User: What surface of the target does this minibinder cover? The target is an acyl carrier protein from Actinomycetes.

Target sequence: MITVETVCTLIAKKLGKKAADLTLDADTAFDSVGLSSLQIADIVYTIEDDAEVELDPSQAASVKTVGDLVNLIETTRAAGATT

Starting binder: SNDDRDTRRVLEKIMKLVKKLEPLRGEKSKEAKFLIRQIEMYMKVLVDFLSHKDPKLRILLDELYKAGKEVDVDKVVETVMELAKIIEEILKNN

Here is the predicted structure of the unmutated complex.
């Protein structure tokens, strides 16, 4: 459900026209594209709401790239699905 | 503005978390601790962004952290409501 493309689309929406000059992919670092902490928090909330997960703040603090976030979302969802 | 919209949405997330925390009054459960950490994470972002507009925000964030360390659910909820009131006033005046 939540993919690299999903996250990159959200980043591009926050950046507006500046996104046209960037190549957004799994290796994109959130702090390299000019997003504020507020914009990042809103992206994270959007994803948590859409994926119906709540990310662990200590693990979320370790996320640096789009790919890291997608992996954390998938790990969190999988852990909630197992007993 | 876009910042005001993002601020309102992050505050909305915080209030959803508070609603989940309220039934856990008097508990020091793992669930209460997890919810408190999430509340602190999102609120720190708002306070860092808005503290230049009202220095009380930083004072109340420190109180929130103290309440969270003690897993004092009542105090966490009370402090978040005070923070939210100030943030709403800031948004109304922008």
């Amino acid at each position: 459900m939540i993919t690299v493309e999903t996250v990159c689309t959200l980043i591009a929406k926050k950046l507006g026209k500046k996104a046209a000059d960037l190549t957004l992919d799994a290796d994109t670092a959130f702090d390299s594209v000019g997003l504020s902490s507020l914009q990042i928090a809103d992206i994270v909330y959007t994803i948590e709401d859409d994926a119906e997960v709540e990310l662990d703040p200590s693990q979320a603090a370790s996320v640096k790239t789009v790919g890291d976030l997608v992996n954390l979302i998938e790990t969190t969802r999988a852990a909630g699905a197992t007993t | 503005s876009n910042d005001d919209r993002d601020t309102r949405r992050v505050l909305e997330k915080i209030m959803k978390l508070v609603k989940k925390l309220e039934p856990l009054r008097g508990e020091k459960s793992k669930e209460a601790k997890f919810l408190i950490r999430q509340i602190e994470m999102y609120m720190k972002v708002l306070v860092d962004f808005l503290s230049h507009k009202d220095p009380k925000l930083r004072i109340l964030l420190d109180e929130l952290y103290k309440a969270g360390k003690e897993v004092d659910v009542d105090k966490v909820v009370e402090t978040v409501m005070e923070l939210a009131k100030i943030i709403e006033e800031i948004l109304k005046n922008n």

Expert: It covers a mostly helical patch where the target's Leu38, Ala41 and Tyr45 lie among the acidic Asp42 and Glu48, bordered by Lys14 and the stretch from Glu54 to Pro57. The binder meets it with its first two helices. All structures and effects here come from a structure prediction model, and real binding may differ.

User: Taking the starting binder as the reference, how does binding shift, if at all, with phenylalanine in place of Tyr42?

Expert: It is predicted to shift downward. The ring, on the binder's second helix, still rests against the target's Ala41, but without the hydroxyl it cannot hydrogen-bond to Glu48, which probably explains the loss.

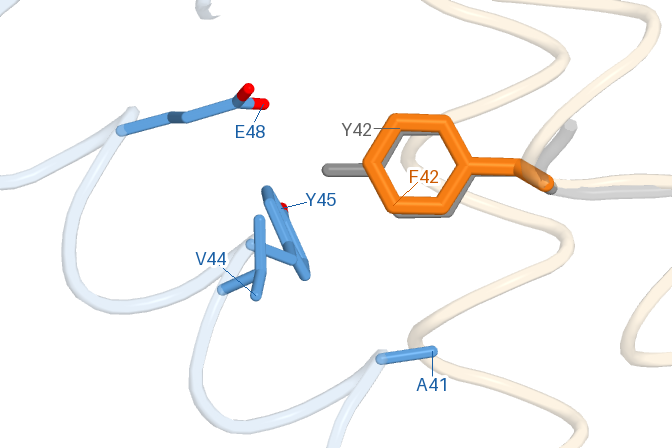
Phenylalanine (orange) in place of Tyr42 (gray), with the target's Ala41, Val44, Tyr45 and Glu48 in blue. Each close-up shows one of several predicted models, with close polar atoms joined by dashes; the description keeps to bonds found in a majority of the models.

User: Would you expect glycine in place of Arg37 to loosen the binder's hold?

Expert: No, the predicted hold tightens, and this design becomes the reference. This second-helix position gives up a salt bridge to the target's Asp56 and only grazes Pro57. Elsewhere, binder Lys13 gains a salt bridge to target Glu54, binder Phe34 meets target Pro57, and binder Gln38 hydrogen-bonds to the backbone of target Leu55. Removing the long side chain may let these residues settle closer.

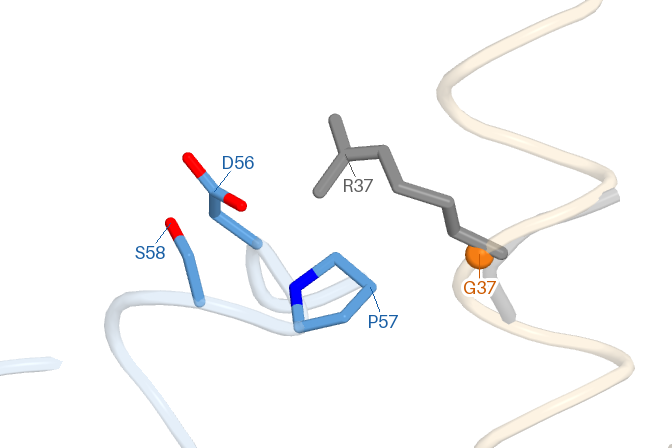
Glycine in place of Arg37, with the target's Asp56, Pro57 and Ser58.

User: Does tyrosine in place of Lys13 strengthen or weaken the complex?

Expert: It weakens the modelled complex greatly. This first-helix position still lies against the target's Tyr45 but loses its salt bridges to Glu48 and Glu54, and neighbouring contacts rearrange. A neutral ring seems a poor substitute for a positive charge beside these acids.

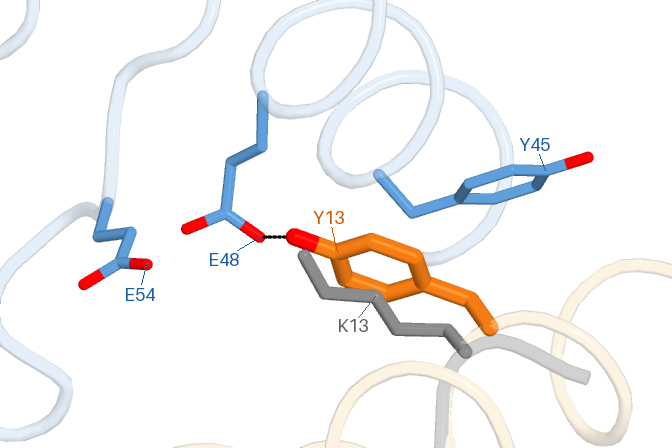
Tyrosine in place of Lys13, with the target's Tyr45, Glu48 and Glu54.

User: How does binding shift with serine in place of Asn94?

Expert: Predicted binding hardly shifts, so the reference stays. This is the binder's last residue, in a loop, and neither side chain keeps in contact with the target.

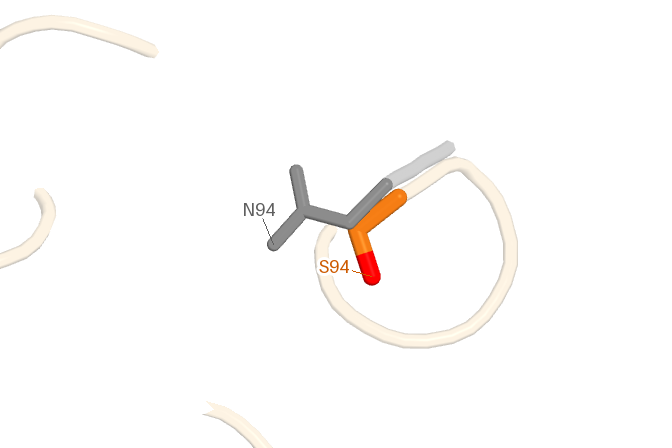
Serine in place of Asn94, with no target residue close enough to draw.

User: Would valine in place of Thr79 loosen the hold?

Expert: No, the expected hold is about the same, and threonine stays. Trading a hydroxyl for a methyl on the fourth helix neither makes nor breaks a lasting target contact.

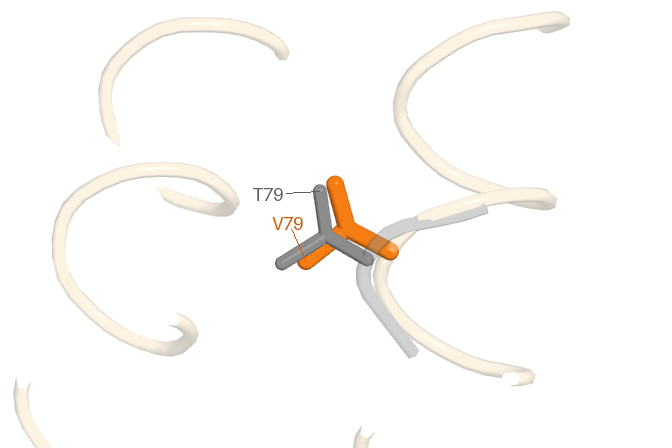
Valine in place of Thr79, with no target residue near enough to show.

User: Does lysine in place of Tyr42 strengthen or weaken the complex?

Expert: It weakens it sharply in the prediction. Lysine forms a salt bridge with the target's Glu48 and still touches Tyr45, but leaves Ala41. Binder Val10 also loses that alanine, and binder Lys13 loses its own bridge to Glu48. The lysines may compete for the acid, whereas tyrosine offers both a broad ring and an uncharged hydrogen bond donor.

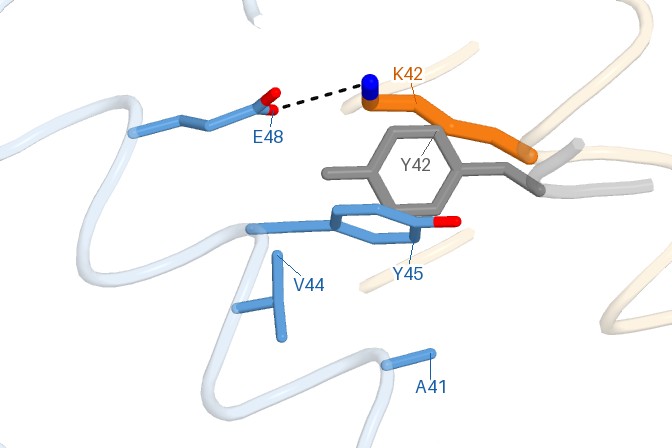
Lysine in place of Tyr42, with the target's Ala41, Val44, Tyr45 and Glu48.

User: What shift, if any, comes with lysine in place of Ala84?

Expert: Essentially none is predicted, and the change is dropped. Neither residue engages the target from this fourth-helix site.

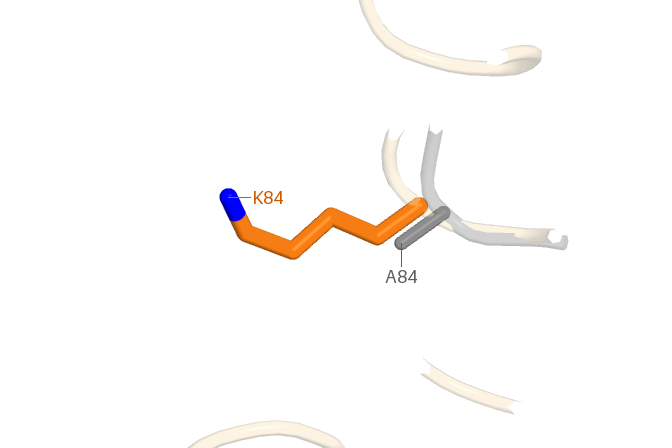
Lysine in place of Ala84, with no target residue within drawing range.

User: Would you expect lysine in place of Glu88 to loosen the hold?

Expert: No, the computed hold is much the same, so glutamate remains. The charge reverses, but this fourth-helix position has no steady partner on the target either way.

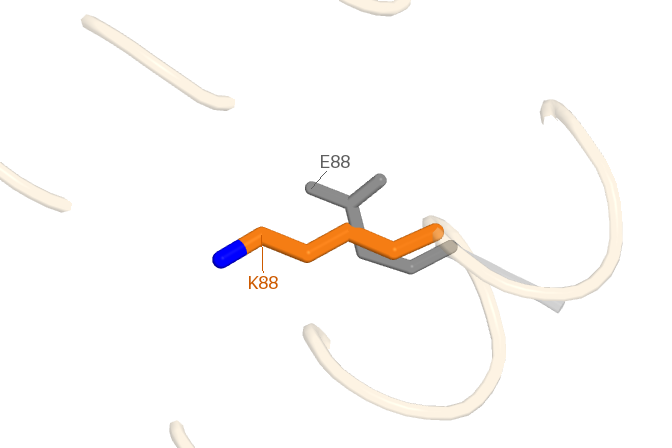
Lysine in place of Glu88, with no target residue close enough to appear.

User: Does alanine in place of Val45 strengthen or weaken the complex?

Expert: It strengthens the predicted complex, and this design, which keeps Gly37, is the new reference. Valine on the second helix touches the target's Ser37, Leu38 and Ala41. Alanine keeps only Ser37 but adds a backbone hydrogen bond to it. Binder Phe49 gains its own backbone bond to that serine and reaches target Ser36, while binder Val10 meets target Asp42, though binder Met41 leaves target Pro57. A smaller side chain plausibly lets the helix backbone approach the target.

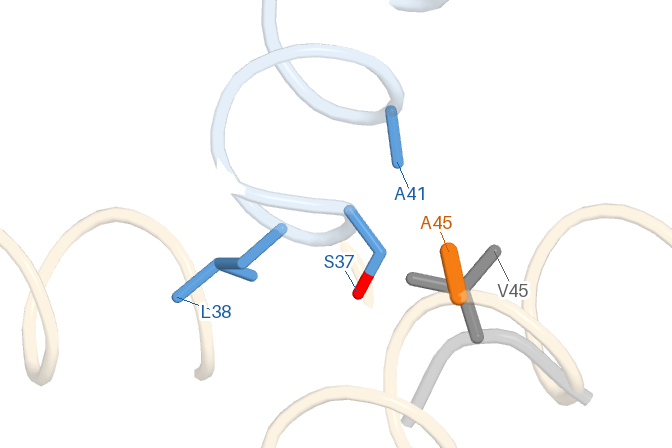
Alanine in place of Val45, with the target's Ser37, Leu38 and Ala41.

User: How does binding shift with leucine in place of Arg9?

Expert: Predicted binding drops steeply. From the first helix, arginine forms a salt bridge with the target's Asp42, lies along Tyr45 and hydrogen-bonds to Thr46. Leucine merely brushes Asp42 and Tyr45, apparently lacking the reach and charge this site needs.

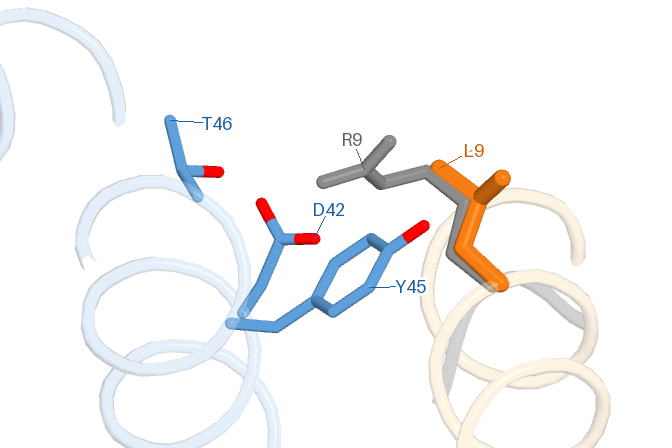
Leucine in place of Arg9, with the target's Asp42, Tyr45 and Thr46.

User: Would leucine in place of Lys20 loosen the hold?

Expert: No, the modelled hold is about unchanged, and the reference stands. The first helix loses a salt bridge to the target's Glu54 with nothing in return, which suggests that this pairing contributes little.

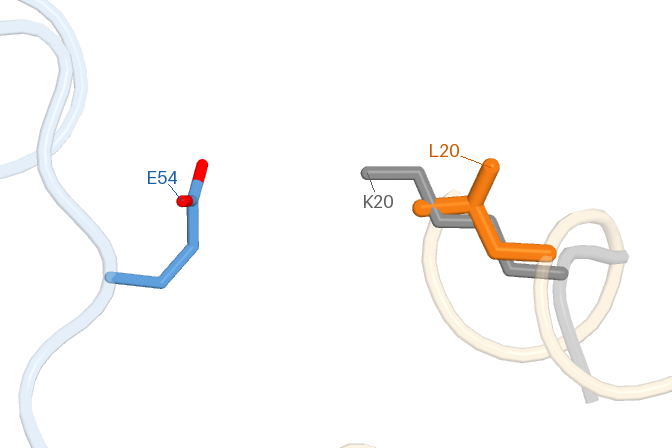
Leucine in place of Lys20, with the target's Glu54.

User: Does valine in place of Leu46 strengthen or weaken the complex?

Expert: It is predicted to do neither, so leucine stays. Both residues only skim the target's Leu38 from the second helix. Binder Val10 gains contact with Leu38, to no evident benefit.

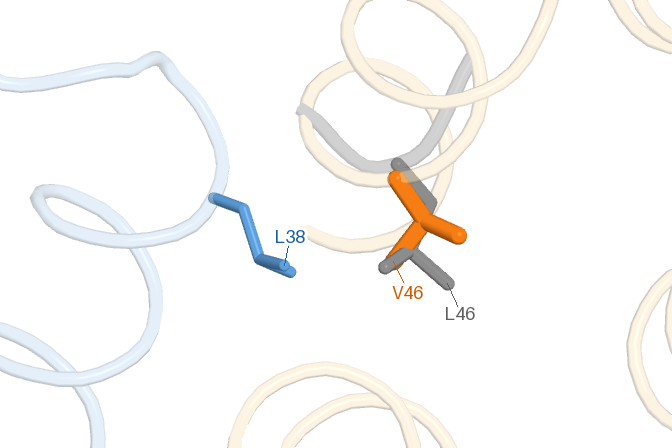
Valine in place of Leu46, with the target's Leu38.

User: And how does binding shift with phenylalanine in place of Leu46?

Expert: It shifts far downward in the model. The ring makes fuller contact with the target's Leu38, which binder Val10 also reaches, but binder Asp6 loses it. Binder Lys13 and Gln38 also lose their links to target Glu48 and Leu55, respectively. The extra bulk may wedge the surfaces out of alignment.

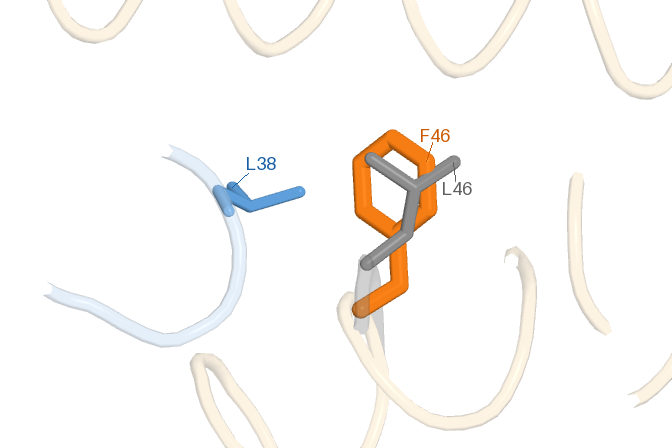
Phenylalanine in place of Leu46, with the target's Leu38.

User: Would you expect glutamate in place of Lys13 to loosen the hold?

Expert: Yes, it is predicted to loosen. Contact with the target's Tyr45 survives, but the salt bridge to Glu48 goes, and binder Gln38 loses its hydrogen bonds to target Glu48 and Leu55. As with tyrosine here, the missing positive charge is the likely cause.

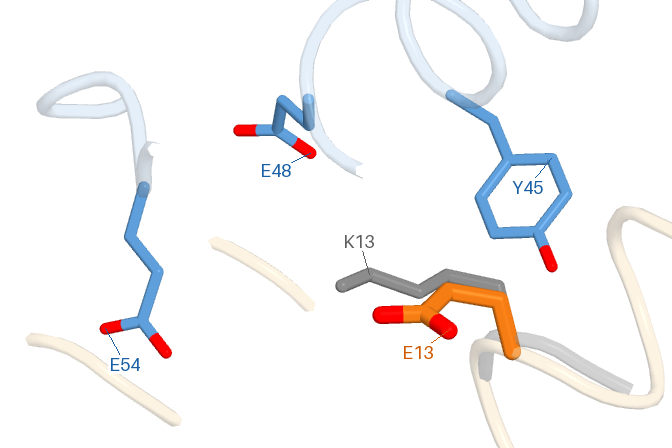
Glutamate in place of Lys13, with the target's Tyr45, Glu48 and Glu54.

User: Does alanine in place of Phe49 strengthen or weaken the complex?

Expert: It weakens the computed complex. This second-helix position still touches the target's Leu38 but no longer Ser36, and the backbone hydrogen bonds from binder positions 45 and 49 to target Ser37 disappear. The ring may keep this part of the helix seated.

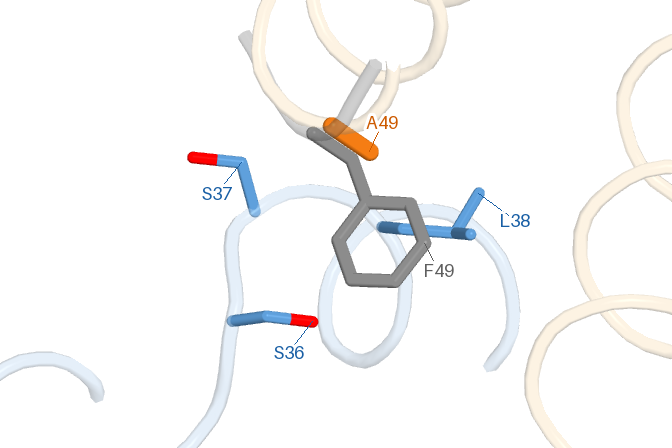
Alanine in place of Phe49, with the target's Ser36, Ser37 and Leu38.

User: How does binding shift, if at all, with threonine in place of Asp6?

Expert: It is expected to shift downward. Threonine keeps this first-helix position against the target's Leu38 and Asp42 but forfeits the salt bridge to Lys14, and the binder's Val10 and Lys13 lose contacts too. Those losses seem to outweigh any relief from removing a negative charge beside target Asp42.

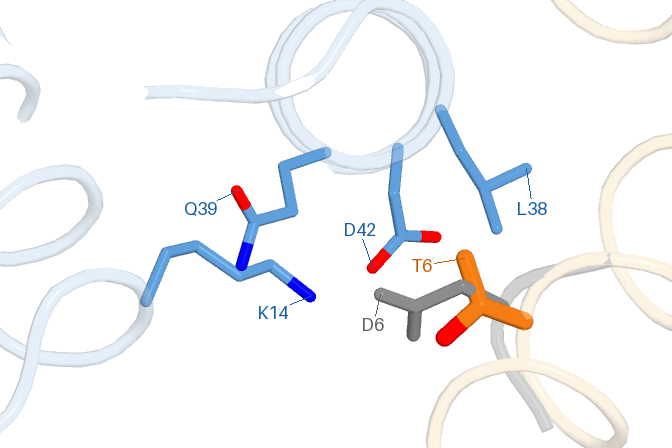
Threonine in place of Asp6, with the target's Lys14, Leu38, Gln39 and Asp42.

User: Would phenylalanine in place of Gln38 loosen the hold?

Expert: Yes, the predicted hold loosens greatly. Glutamine on the second helix hydrogen-bonds to the target's Glu48 and the backbone of Leu55, and touches Pro57. The ring lies against Glu54, Leu55 and Pro57, while binder Phe34 loses target Glu54 and Leu55. The new ring probably crowds out its neighbour.

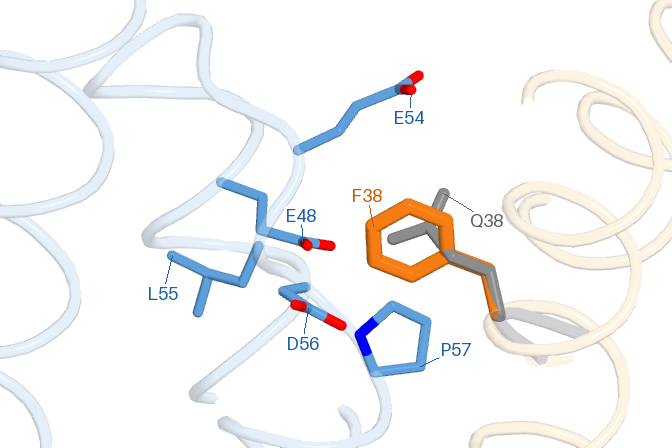
Phenylalanine in place of Gln38, with the target's Glu48 and Glu54 through Pro57.

User: Does alanine in place of Gln38 strengthen or weaken the complex?

Expert: Neither, by the prediction, and the reference keeps glutamine. Alanine loses the same hydrogen bonds and scarcely reaches the target's Pro57. Those bonds thus look dispensable, pointing to bulk as the trouble with phenylalanine.

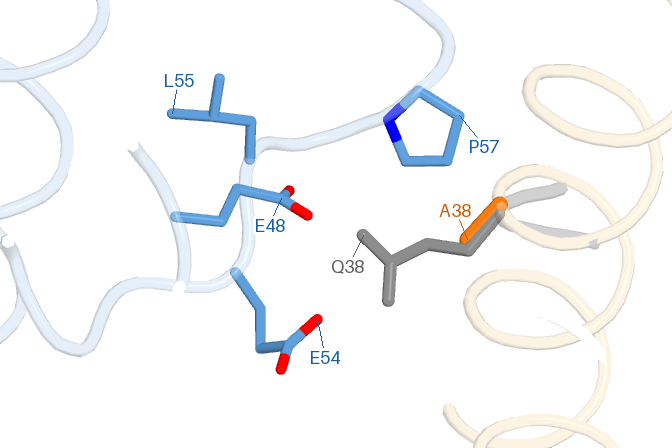
Alanine in place of Gln38, with the target's Glu48, Glu54, Leu55 and Pro57.

User: How does binding shift with leucine in place of Phe49?

Expert: Modelled binding falls a long way. Like alanine, leucine keeps the target's Leu38 but loses Ser36, and the backbone bonds to Ser37 vanish. Binder Gln38 also loses its bond to target Leu55. Hydrophobicity alone seems insufficient here, though the contacts do not clearly explain why leucine costs more than alanine.

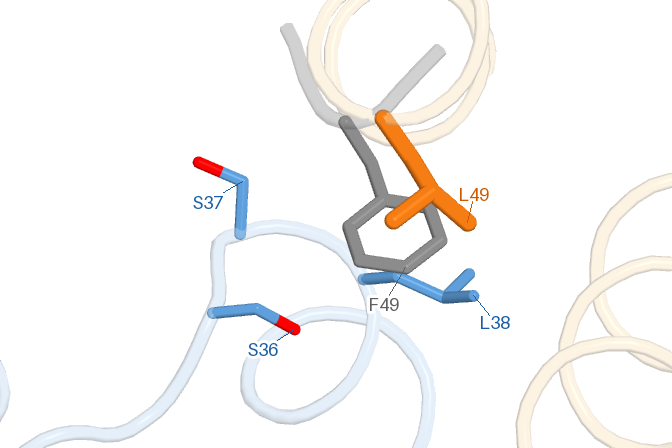
Leucine in place of Phe49, with the target's Ser36, Ser37 and Leu38.

User: Which design is best overall?

Expert: The one with glycine in place of Arg37 and alanine in place of Val45. It is predicted to bind far better than the starting binder, and its interface is modelled with confidence.

Final sequence: SNDDRDTRRVLEKIMKLVKKLEPLRGEKSKEAKFLIGQIEMYMKALVDFLSHKDPKLRILLDELYKAGKEVDVDKVVETVMELAKIIEEILKNN

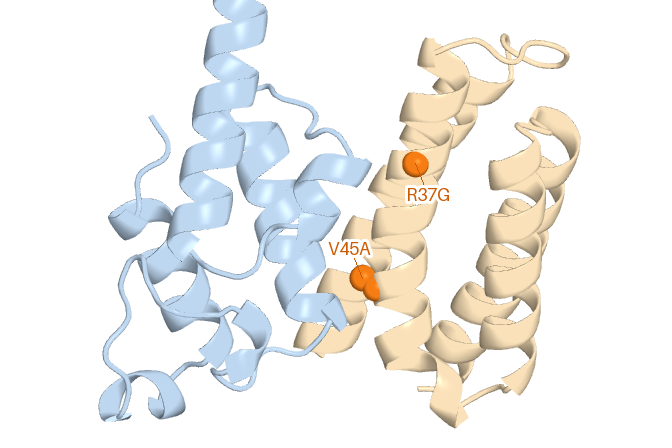
The whole final complex, with the target pale blue, the binder pale orange and the changed residues, Gly37 and Ala45, as orange spheres.

User: What does this target want from a binder?

Expert: On the binder's first helix, the predictions favor complementary charges: Asp6 for the target's Lys14, Arg9 for its Asp42, and Lys13 for its Glu48. On the second, they favor aromatic rings: Tyr42, which covers the target's Ala41 and Tyr45 while hydrogen-bonding to Glu48, and Phe49, against the target's Ser36 and Leu38. Small residues at binder positions 37 and 45 appear to allow a closer fit.

The changes tried at binder positions 20, 79, 84, 88 and 94 make little predicted difference, as do alanine at 38 and valine at 46. The predictions favor avoiding bulky rings at 38 and 46, the loss of charge matching at 6, 9 and 13, and the removal of the hydroxyl at 42 or the ring at 49.